A phenylalanine on one of the target's helices, with leucines and alanines nearby, marked the greasy patch where our starting minibinder sat. That target was the bacteriophage T5 Orf172 DNA-binding domain-containing protein, or possibly one domain of it. Every structure and outcome here was computed, and none came from an experiment.

The target sequence: MTTIGYVYALENKSFPGYIKIGQTAHLSQRLKQFNDTGIPDSRPTLLLFALKITNFKRAERLLHIALADKRDSLSKEYFKASYNQVKSAFDLLLFNDPNAEFVKPNAYNAKVTGIDQPNVIRKIGQRPNRNFHYLSIPIGAKLQFKDDPKIEVTVLDGKNQVLCRCGNLHTLSRAAICCYDYRHNLSGEQSGRDRNGFAWFSYHHILLKDVKPVVNAEL

The starting binder: MSDDDEKWRRIRDRMRAPLGPFFGSRNPEQIYQLARALFEDDPDYVEFIESPQFQEFLREMFKESE

A model of the two together, with the target as the first chain:
């Protein structure tokens, strides 16, 4: 029996240098499960890529064999591997199944960050951390760099992830560093003590640090 | 060249590209398991993979990946 599903590669910045590899019949539901933490401020688990493929359990077995030397002994589904190393293993699957098709990760990531943004504010005066959801900034929005609005980044989740001008996924703070270095022809130099991305980008001509949060729901 | 020699030459040539990126592991058992899983549905490939000539192929590929 041929079963159509997905093999996927996930990243979470809380675990730098690790990529989670798995399989599922239902990619959107699976990604949502990884992001239903119930903890405010948790970093999102994002799809790097996935392959829609027949016999996806066999496909996962092939990926685990191909990356066996990078597999974490305790977690078993996490691999200490680069994007390119994991991509090479996924490309092997295309050799074996030419009808397999990579999905567009931004569409899946957008659904998860839009769905997984509960606003729970504790009564004891704890203020929420700034994030795109609390600022009512939609996924896909263009944010302009403070001193050069021709430099833009694109919002990818409800928290702080953007597609940077350089083509990489960054936190907004990392994107601020990248955009500053680009604007001033620097090679990774940093200045100042506080590098808050919400102080370096604007939406509709208002710096994100100055945008008033729209909703502080109790539920 | 016999039909078997030409068949095995074609099999070796076809295996180099998909397996090539993985010889950096220096793990012949991993490469064997990968080859068996990748070509499990092709009896000619399985026959080659289980042959002594596959071990020679591995040695050649490990040498080339130095």
């Amino acid at each position: 029996m041929t079963t159509i599903g997905y093999v996927y590669a996930l990243e979470n910045k809380s675990f730098p240098g690790y990529i989670k590899i798995g399989q599922t019949a239902h990619l959107s539901q699976r990604l949502k499960q990884f992001n239903d933490t119930g903890i405010p401020d948790s970093r999102p688990t994002l799809l790097l890529f996935a392959l829609k493929i027949t016999n996806f359990k066999r496909a996962e077995r092939l990926l685990h064999i191909a990356l066996a030397d990078k597999r974490d002994s305790l977690s078993k589904e996490y691999f200490k591997a680069s994007y390119n190393q994991v991509k090479s293993a996924f490309d092997l699957l295309l050799f074996n199944d030419p009808n397999a098709e990579f999905v567009k990760p931004n569409a899946y990531n957008a659904k998860v960050t839009g769905i997984d943004q509960p606003n729970v504010i504790r009564k004891i005066g704890q203020r929420p951390n700034r994030n795109f959801h609390y600022l009512s900034i939609p996924i896909g929005a263009k944010l302009q760099f403070k001193d050069d609005p021709k430099i833009e980044v694109t919002v990818l989740d409800g928290k702080n992830q953007v597609l940077c001008r350089c083509g990489n996924l960054h936190t907004l703070s990392r994107a601020a560093i990248c955009c500053y270095d680009y604007r001033h022809n620097l090679s990774g130099e940093q200045s100042g003590r506080d590098r808050n991305g919400f102080a370096w980008f604007s939406y509709h001509h208002i710096l994100l640090k100055d945008v008033k949060p729209v909703v502080n729901a109790e539920l | 060249m016999s039909d078997d020699d030409e068949k095995w030459r074609r099999i070796r040539d076809r295996m180099r590209a998909p397996l090539g990126p993985f010889f950096g592991s220096r793990n012949p058992e991993q490469i064997y398991q990968l080859a068996r899983a990748l070509f499990e549905d092709d009896p000619d490939y399985v026959e080659f993979i289980e042959s002594p000539q596959f071990q020679e192929f591995l040695r050649e590929m490990f040498k080339e990946s130095e």

From the binder's first helix, Pro18 rested on target Phe95, and Phe22 on target Ala66, Ala89 and Leu92. The second helix added the hydrophobic Leu34, Leu38 and Phe39. Each variant was built on the running best and compared with it, and all replacements were in the binder.

We began with Leu34Val and Leu38Lys, which together sharply reduced predicted binding. Leu34 had lain against target Ile65, Ala66 and Leu92, and Leu38 against Leu92, Phe95 and Asn96. The variant could not be placed reliably. Shortening one leucine and putting a charge in place of the other probably disrupted the hydrophobic face, though their effects could not be separated.

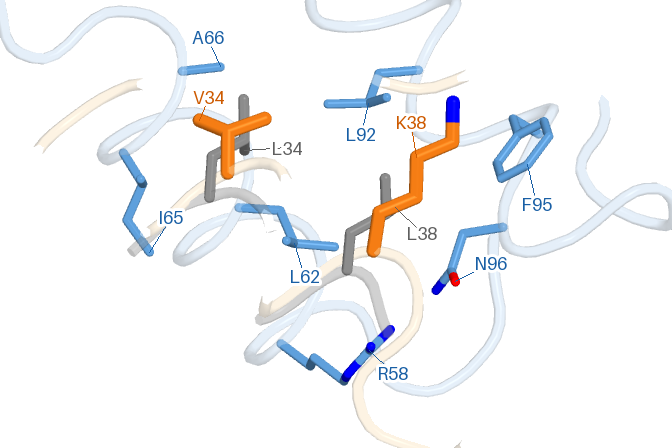
Leu34Val and Leu38Lys on the earlier pose near target Ile65, Leu92 and Phe95, with old side chains gray, new ones orange and target residues blue. Each close-up shows one of several predicted models, with close polar atoms joined by dashes; the description keeps to bonds found in a majority of the models.

Phe22Tyr left predicted binding essentially unchanged. The tyrosine kept the contacts with target Ala66 and Leu92 but lost Ala89. Apparently the site tolerated a hydroxyl on the ring without rewarding it, and the phenylalanine stayed.

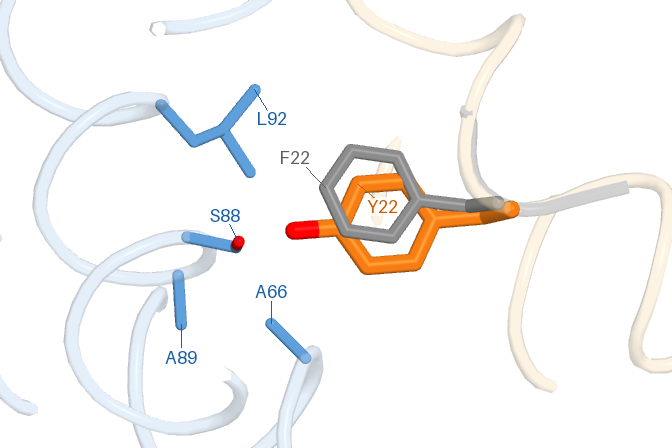
Phe22Tyr beside target Ala66, Ala89 and Leu92.

The pairing of Pro18Val and Phe22Leu was predicted to weaken binding. The proline's contact with target Phe95 and the ring's with Ala66, Ala89 and Leu92 gave way to an uncertain placement. Both new residues were hydrophobic, which suggested that shape mattered as well as greasiness.

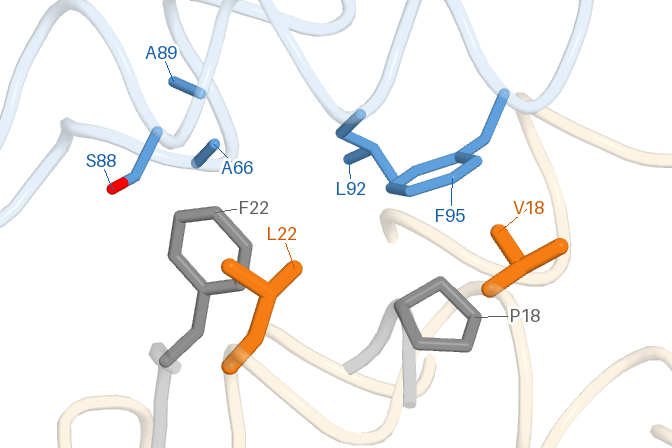
Pro18Val and Phe22Leu with target Ala66, Leu92 and Phe95.

With Leu38Gly alone, predicted affinity decreased. Glycine offered no side chain to target Leu92, Phe95 and Asn96, and no dependable binding arrangement emerged. It also tends to destabilize helices, so the cost may have come from lost packing, a looser second helix, or both.

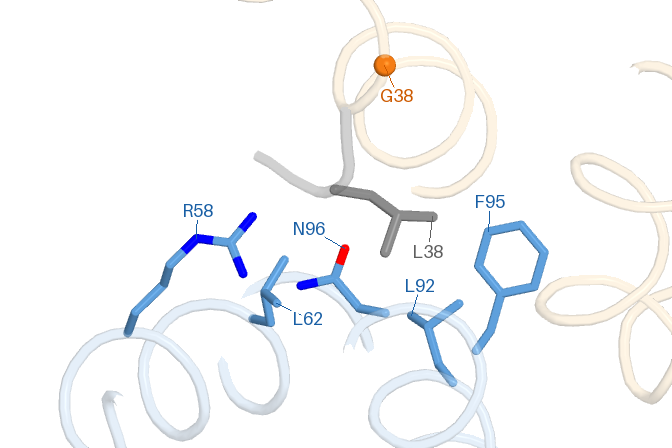
Leu38Gly on the earlier pose near target Leu92, Phe95 and Asn96.

The variant carrying Phe22Met and Gln30Arg was expected to be a weaker binder. It traded the ring at target Ala66, Ala89 and Leu92 for a flexible chain, and replaced a glutamine that had hydrogen-bonded to the backbone of target Ile65 and Ala66. Its position was unresolved, and either change could have been responsible.

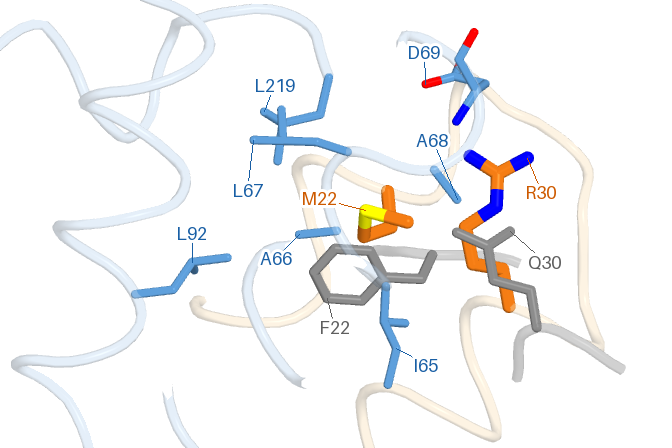
Phe22Met and Gln30Arg with target Ile65, Ala66 and Leu92.

Pro18Ile with Leu38Ala was predicted to bind more weakly. Both original residues had touched target Phe95, and the new pair found no convincing fit. Perhaps isoleucine, branched close to the backbone, could not make up for the bulk removed at position 38.

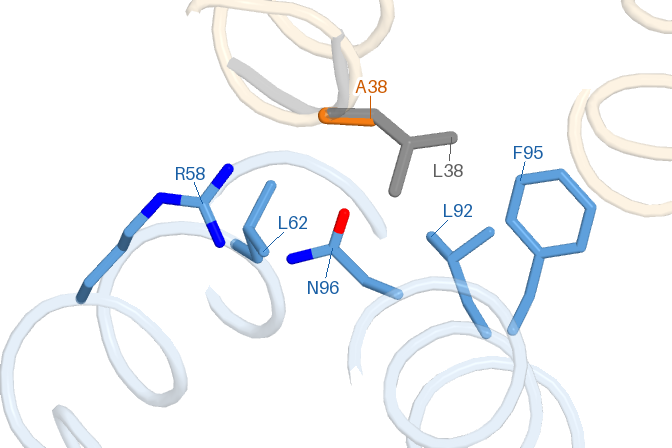
Leu38Ala on the earlier pose near target Leu92, Phe95 and Asn96.

Combining Arg14Lys and Gln30Met reduced predicted binding. Arg14 had only grazed target Phe95, and lysine preserved its charge, whereas methionine could not reproduce the glutamine's hydrogen bonds to the target backbone. That made position 30 the more plausible cause, but with paired changes and no trustworthy placement, this remained an inference.

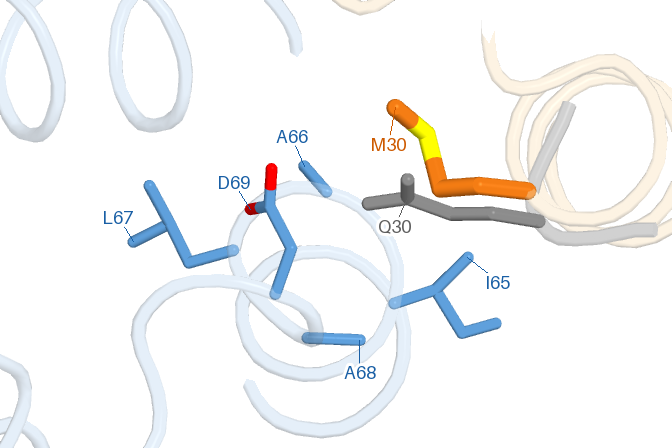
Gln30Met beside target Ile65 and Ala66.

Pro18Met with Leu38Ala improved predicted binding and became the running best. Met18 reached target Leu92 as well as Phe95, while Ala38 left its predecessor's partners for target Leu62. The binder shifted. Its Phe22 gained target Ser88, its Ser25 hydrogen-bonded to Asp69, and its Arg26 to the backbone of Ala66. Hydrogen bonds from binder Gln30 to target Ile65 and from binder Ala37 to target Arg58 were lost.

The earlier Ala38 variant had differed only in having isoleucine at position 18, so methionine was the better partner for that alanine. Its long, unbranched chain probably reached surface that Leu38 had vacated. Whether the alanine itself helped was not established.

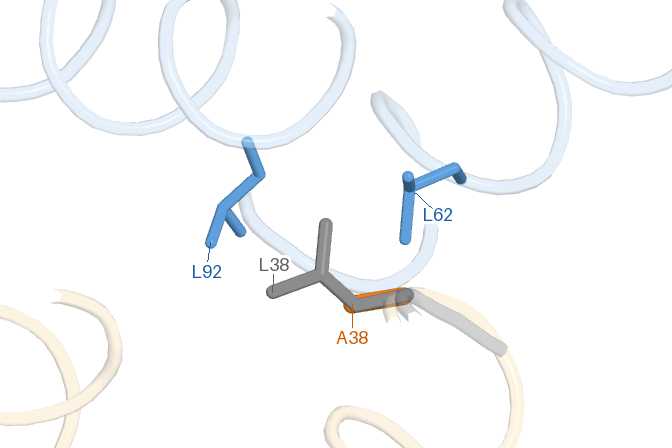
Leu38Ala with target Leu62 and Leu92, the old binder laid onto the new pose.

Predicted affinity fell steeply with Phe22Ile and Ser25Arg. The ring had covered target Ala66, Ser88, Ala89 and Leu92, and the loop serine had hydrogen-bonded to Asp69. Although arginine can pair with aspartate, the variant had no credible position on the target. Losing the ring, crowding the loop, or both could have accounted for this.

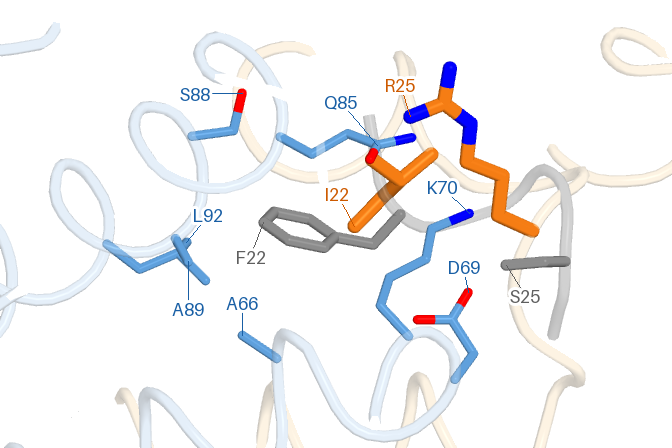
Phe22Ile and Ser25Arg on the earlier pose near target Ala66, Asp69 and Leu92.

Asp13Ile and Asp41Thr together were predicted to strengthen binding, and both were carried forward. In the loop after the second helix, Asp41 had formed a salt bridge with target Arg58, while Thr41 instead nestled against Asn96 and hydrogen-bonded to it. Position 13, in the first helix, had no consistent target contact before or after. The threonine offered the visible explanation, but neither replacement was tested alone.

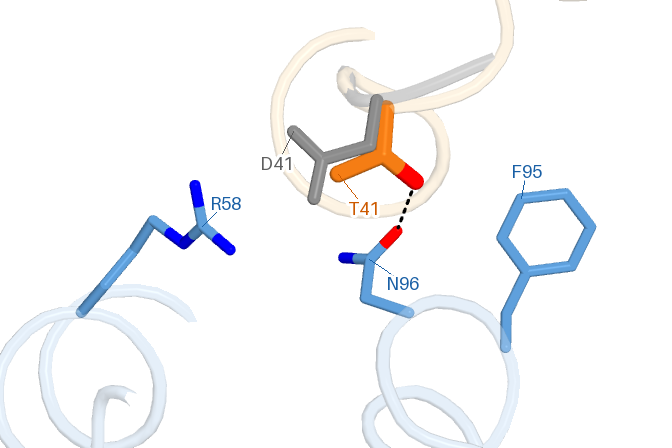
Asp41Thr with target Arg58, Phe95 and Asn96.

Arg14Val greatly increased predicted affinity and gave us a new running best. The arginine had by then been lying against target Phe95, whereas the valine met Thr154 on a target strand. Further along the first helix, binder Arg9 hydrogen-bonded to the backbone of target Gly167, and binder Arg10 leaned on Leu163 and hydrogen-bonded to the backbone of Cys164. Swapping a long, charged side chain for a compact, nonpolar one seemed to let the helix settle onto this additional surface.

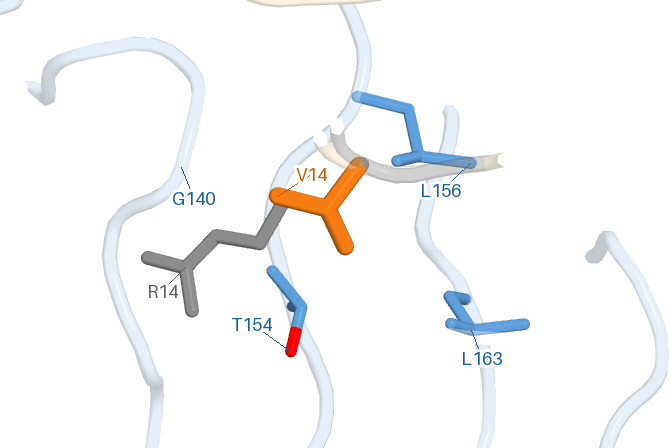
Arg14Val with target Thr154, Leu156 and Leu163, the old binder laid onto the new pose.

With Phe22Ile and Arg26Tyr, the design was expected to be a much weaker binder. Ile22 retained only target Ser88, losing Ala66, Ala89 and Leu92. Tyr26 touched target Leu67 and hydrogen-bonded to the backbone of Gln85, but gave up the arginine's salt bridge with Asp69 and hydrogen bond to Ala66.

Binder Ser25 also let go of Asp69, Pro21 of Ser88, and Leu34 of Ile65. New contacts from binder Gln30 and Ala37 evidently did not compensate.

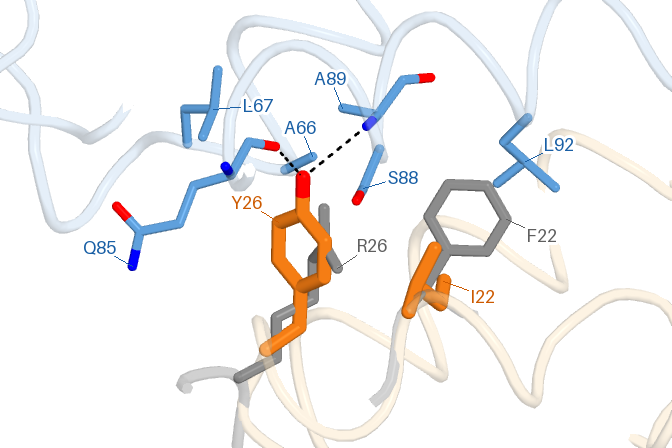
Phe22Ile and Arg26Tyr with target Ala66, Leu67, Gln85 and Leu92, the old binder laid onto the new pose.

Pro21Tyr and Tyr45Arg were predicted to weaken binding severely. Pro21 had sat against target Ser88, and Tyr45, from the third helix, against Phe95. The variant could not be located with any certainty. A bulky ring may have crowded the first site, or a charge may have suited the second poorly.

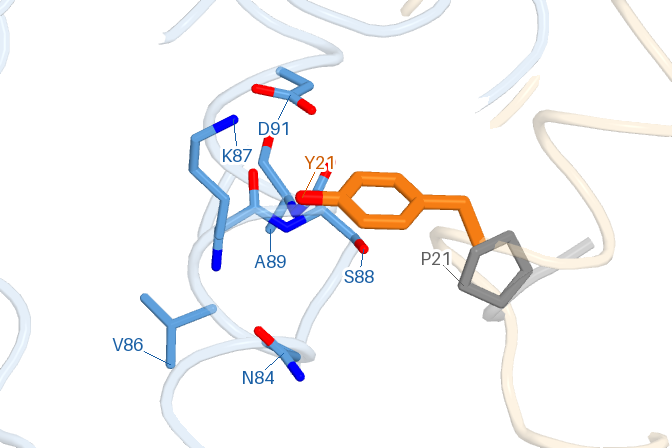
Pro21Tyr on the earlier pose near target Lys87, Ser88 and Asp91.

Gln53Ala made no appreciable difference to predicted affinity and was not kept. Neither residue at this fourth-helix position had a lasting contact with the target.

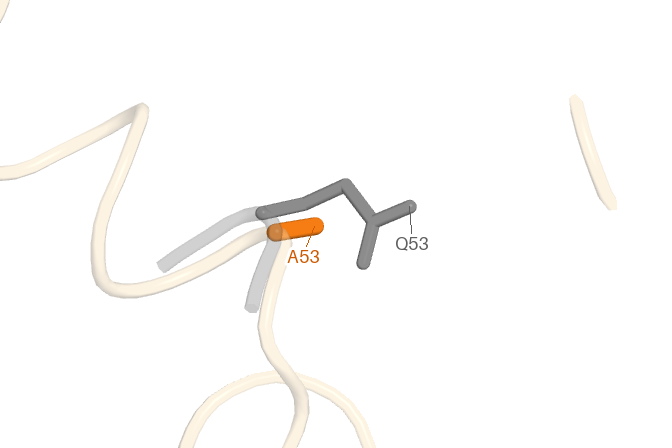
Gln53Ala, with no target residue close enough to draw.

Phe22Asp on its own caused a large drop in predicted binding. A small, charged side chain replaced the ring that had spanned target Ala66, Ser88, Ala89 and Leu92, and no reliable complex was found. Burying a carboxylate among mostly nonpolar residues is costly, which likely compounded the lost packing.

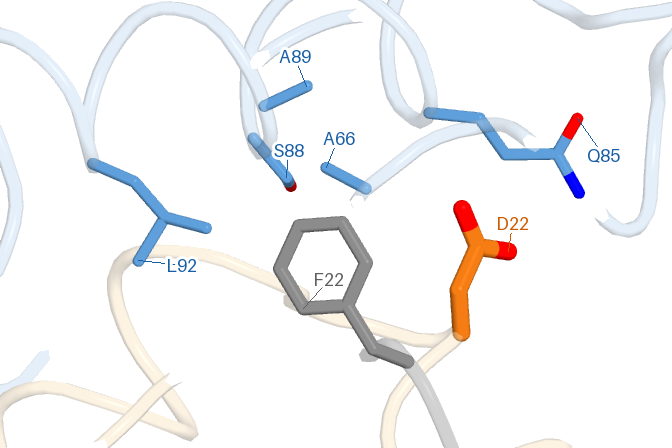
Phe22Asp on the earlier pose near target Ala66, Ser88, Ala89 and Leu92.

When Gln53Ala was joined by Phe62Ile, predicted binding stayed about level, and the running best stood. Both positions lay in the binder's fourth helix and made no steady contact with the target, before or after.

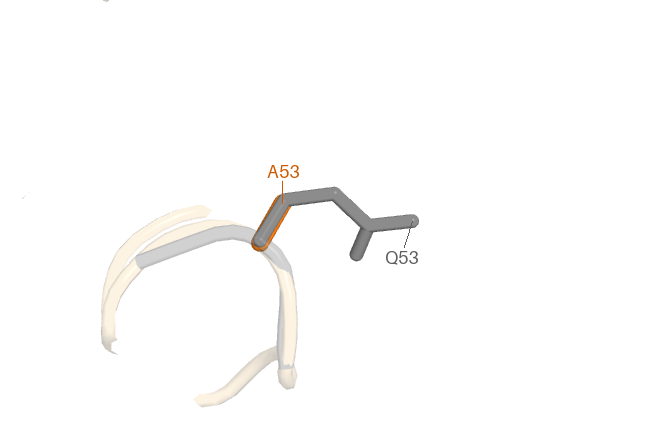
Gln53Ala, with no target residue within drawing range.

Asp5Glu was predicted to bind about as tightly as the running best and was left behind. It lengthened an acidic side chain early in the first helix, where neither version engaged the target persistently.

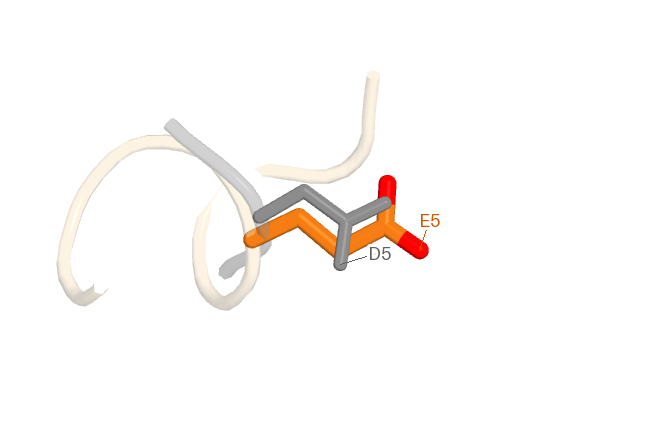
Asp5Glu, with no target residue near enough to show.

For Gln33Asp with Phe62Ile, predicted affinity was effectively unchanged, and neither was adopted. In the second helix, Asp33 just brushed target Ile65, where the glutamine had made no stable contact. Binder position 62 again stayed out of the interface.

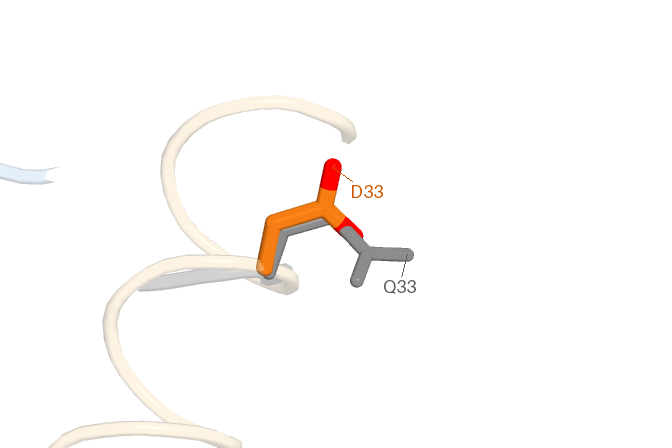
Gln33Asp, with no target residue close enough to include.

The best design overall was therefore the Arg14Val variant, which also carried Asp13Ile, Pro18Met, Leu38Ala and Asp41Thr. It was expected to bind far more tightly than the starting design, and its interface was modelled with confidence.

Its sequence: MSDDDEKWRRIRIVMRAMLGPFFGSRNPEQIYQLARAAFETDPDYVEFIESPQFQEFLREMFKESE

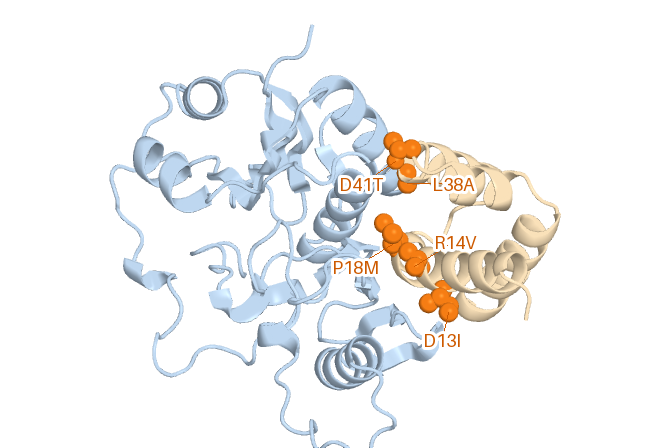
The final complex, with the target pale blue, the binder pale orange and side chains that differ from the start as orange spheres.

So what did this target want? The predictions favored hydrophobic cover over target Ala66, Leu92 and Phe95. That meant an aromatic ring at binder position 22, either phenylalanine or tyrosine, with Leu34 alongside and Phe39 and Tyr45 against Phe95. It also meant methionine at 18, paired with alanine at 38. In the final model, Met18 bridged from target Leu92 and Phe95 to Ile139 and Gly140.

The predictions also favored compact, nonpolar side chains facing the target's strands. Valine at binder position 14 met Thr154, and Ile13, initially without a partner, ended up against target Leu156, Leu163 and Leu169. Polar contacts lined the rim, with binder Arg9 and Arg10 bonding to the target backbone, Ser25 and Arg26 to Asp69, and Thr41 to Asn96.

The clearest things to avoid, by these predictions, were aspartate at binder position 22, arginine at 14 in the shifted pose, and glycine at 38. Every variant with a nonaromatic residue at 22, a branched one at 18 or lysine at 38 also lost predicted affinity, although apart from Phe22Asp these always came with a second replacement. The changes tried at binder positions 5, 33, 53 and 62 offered no predicted gain.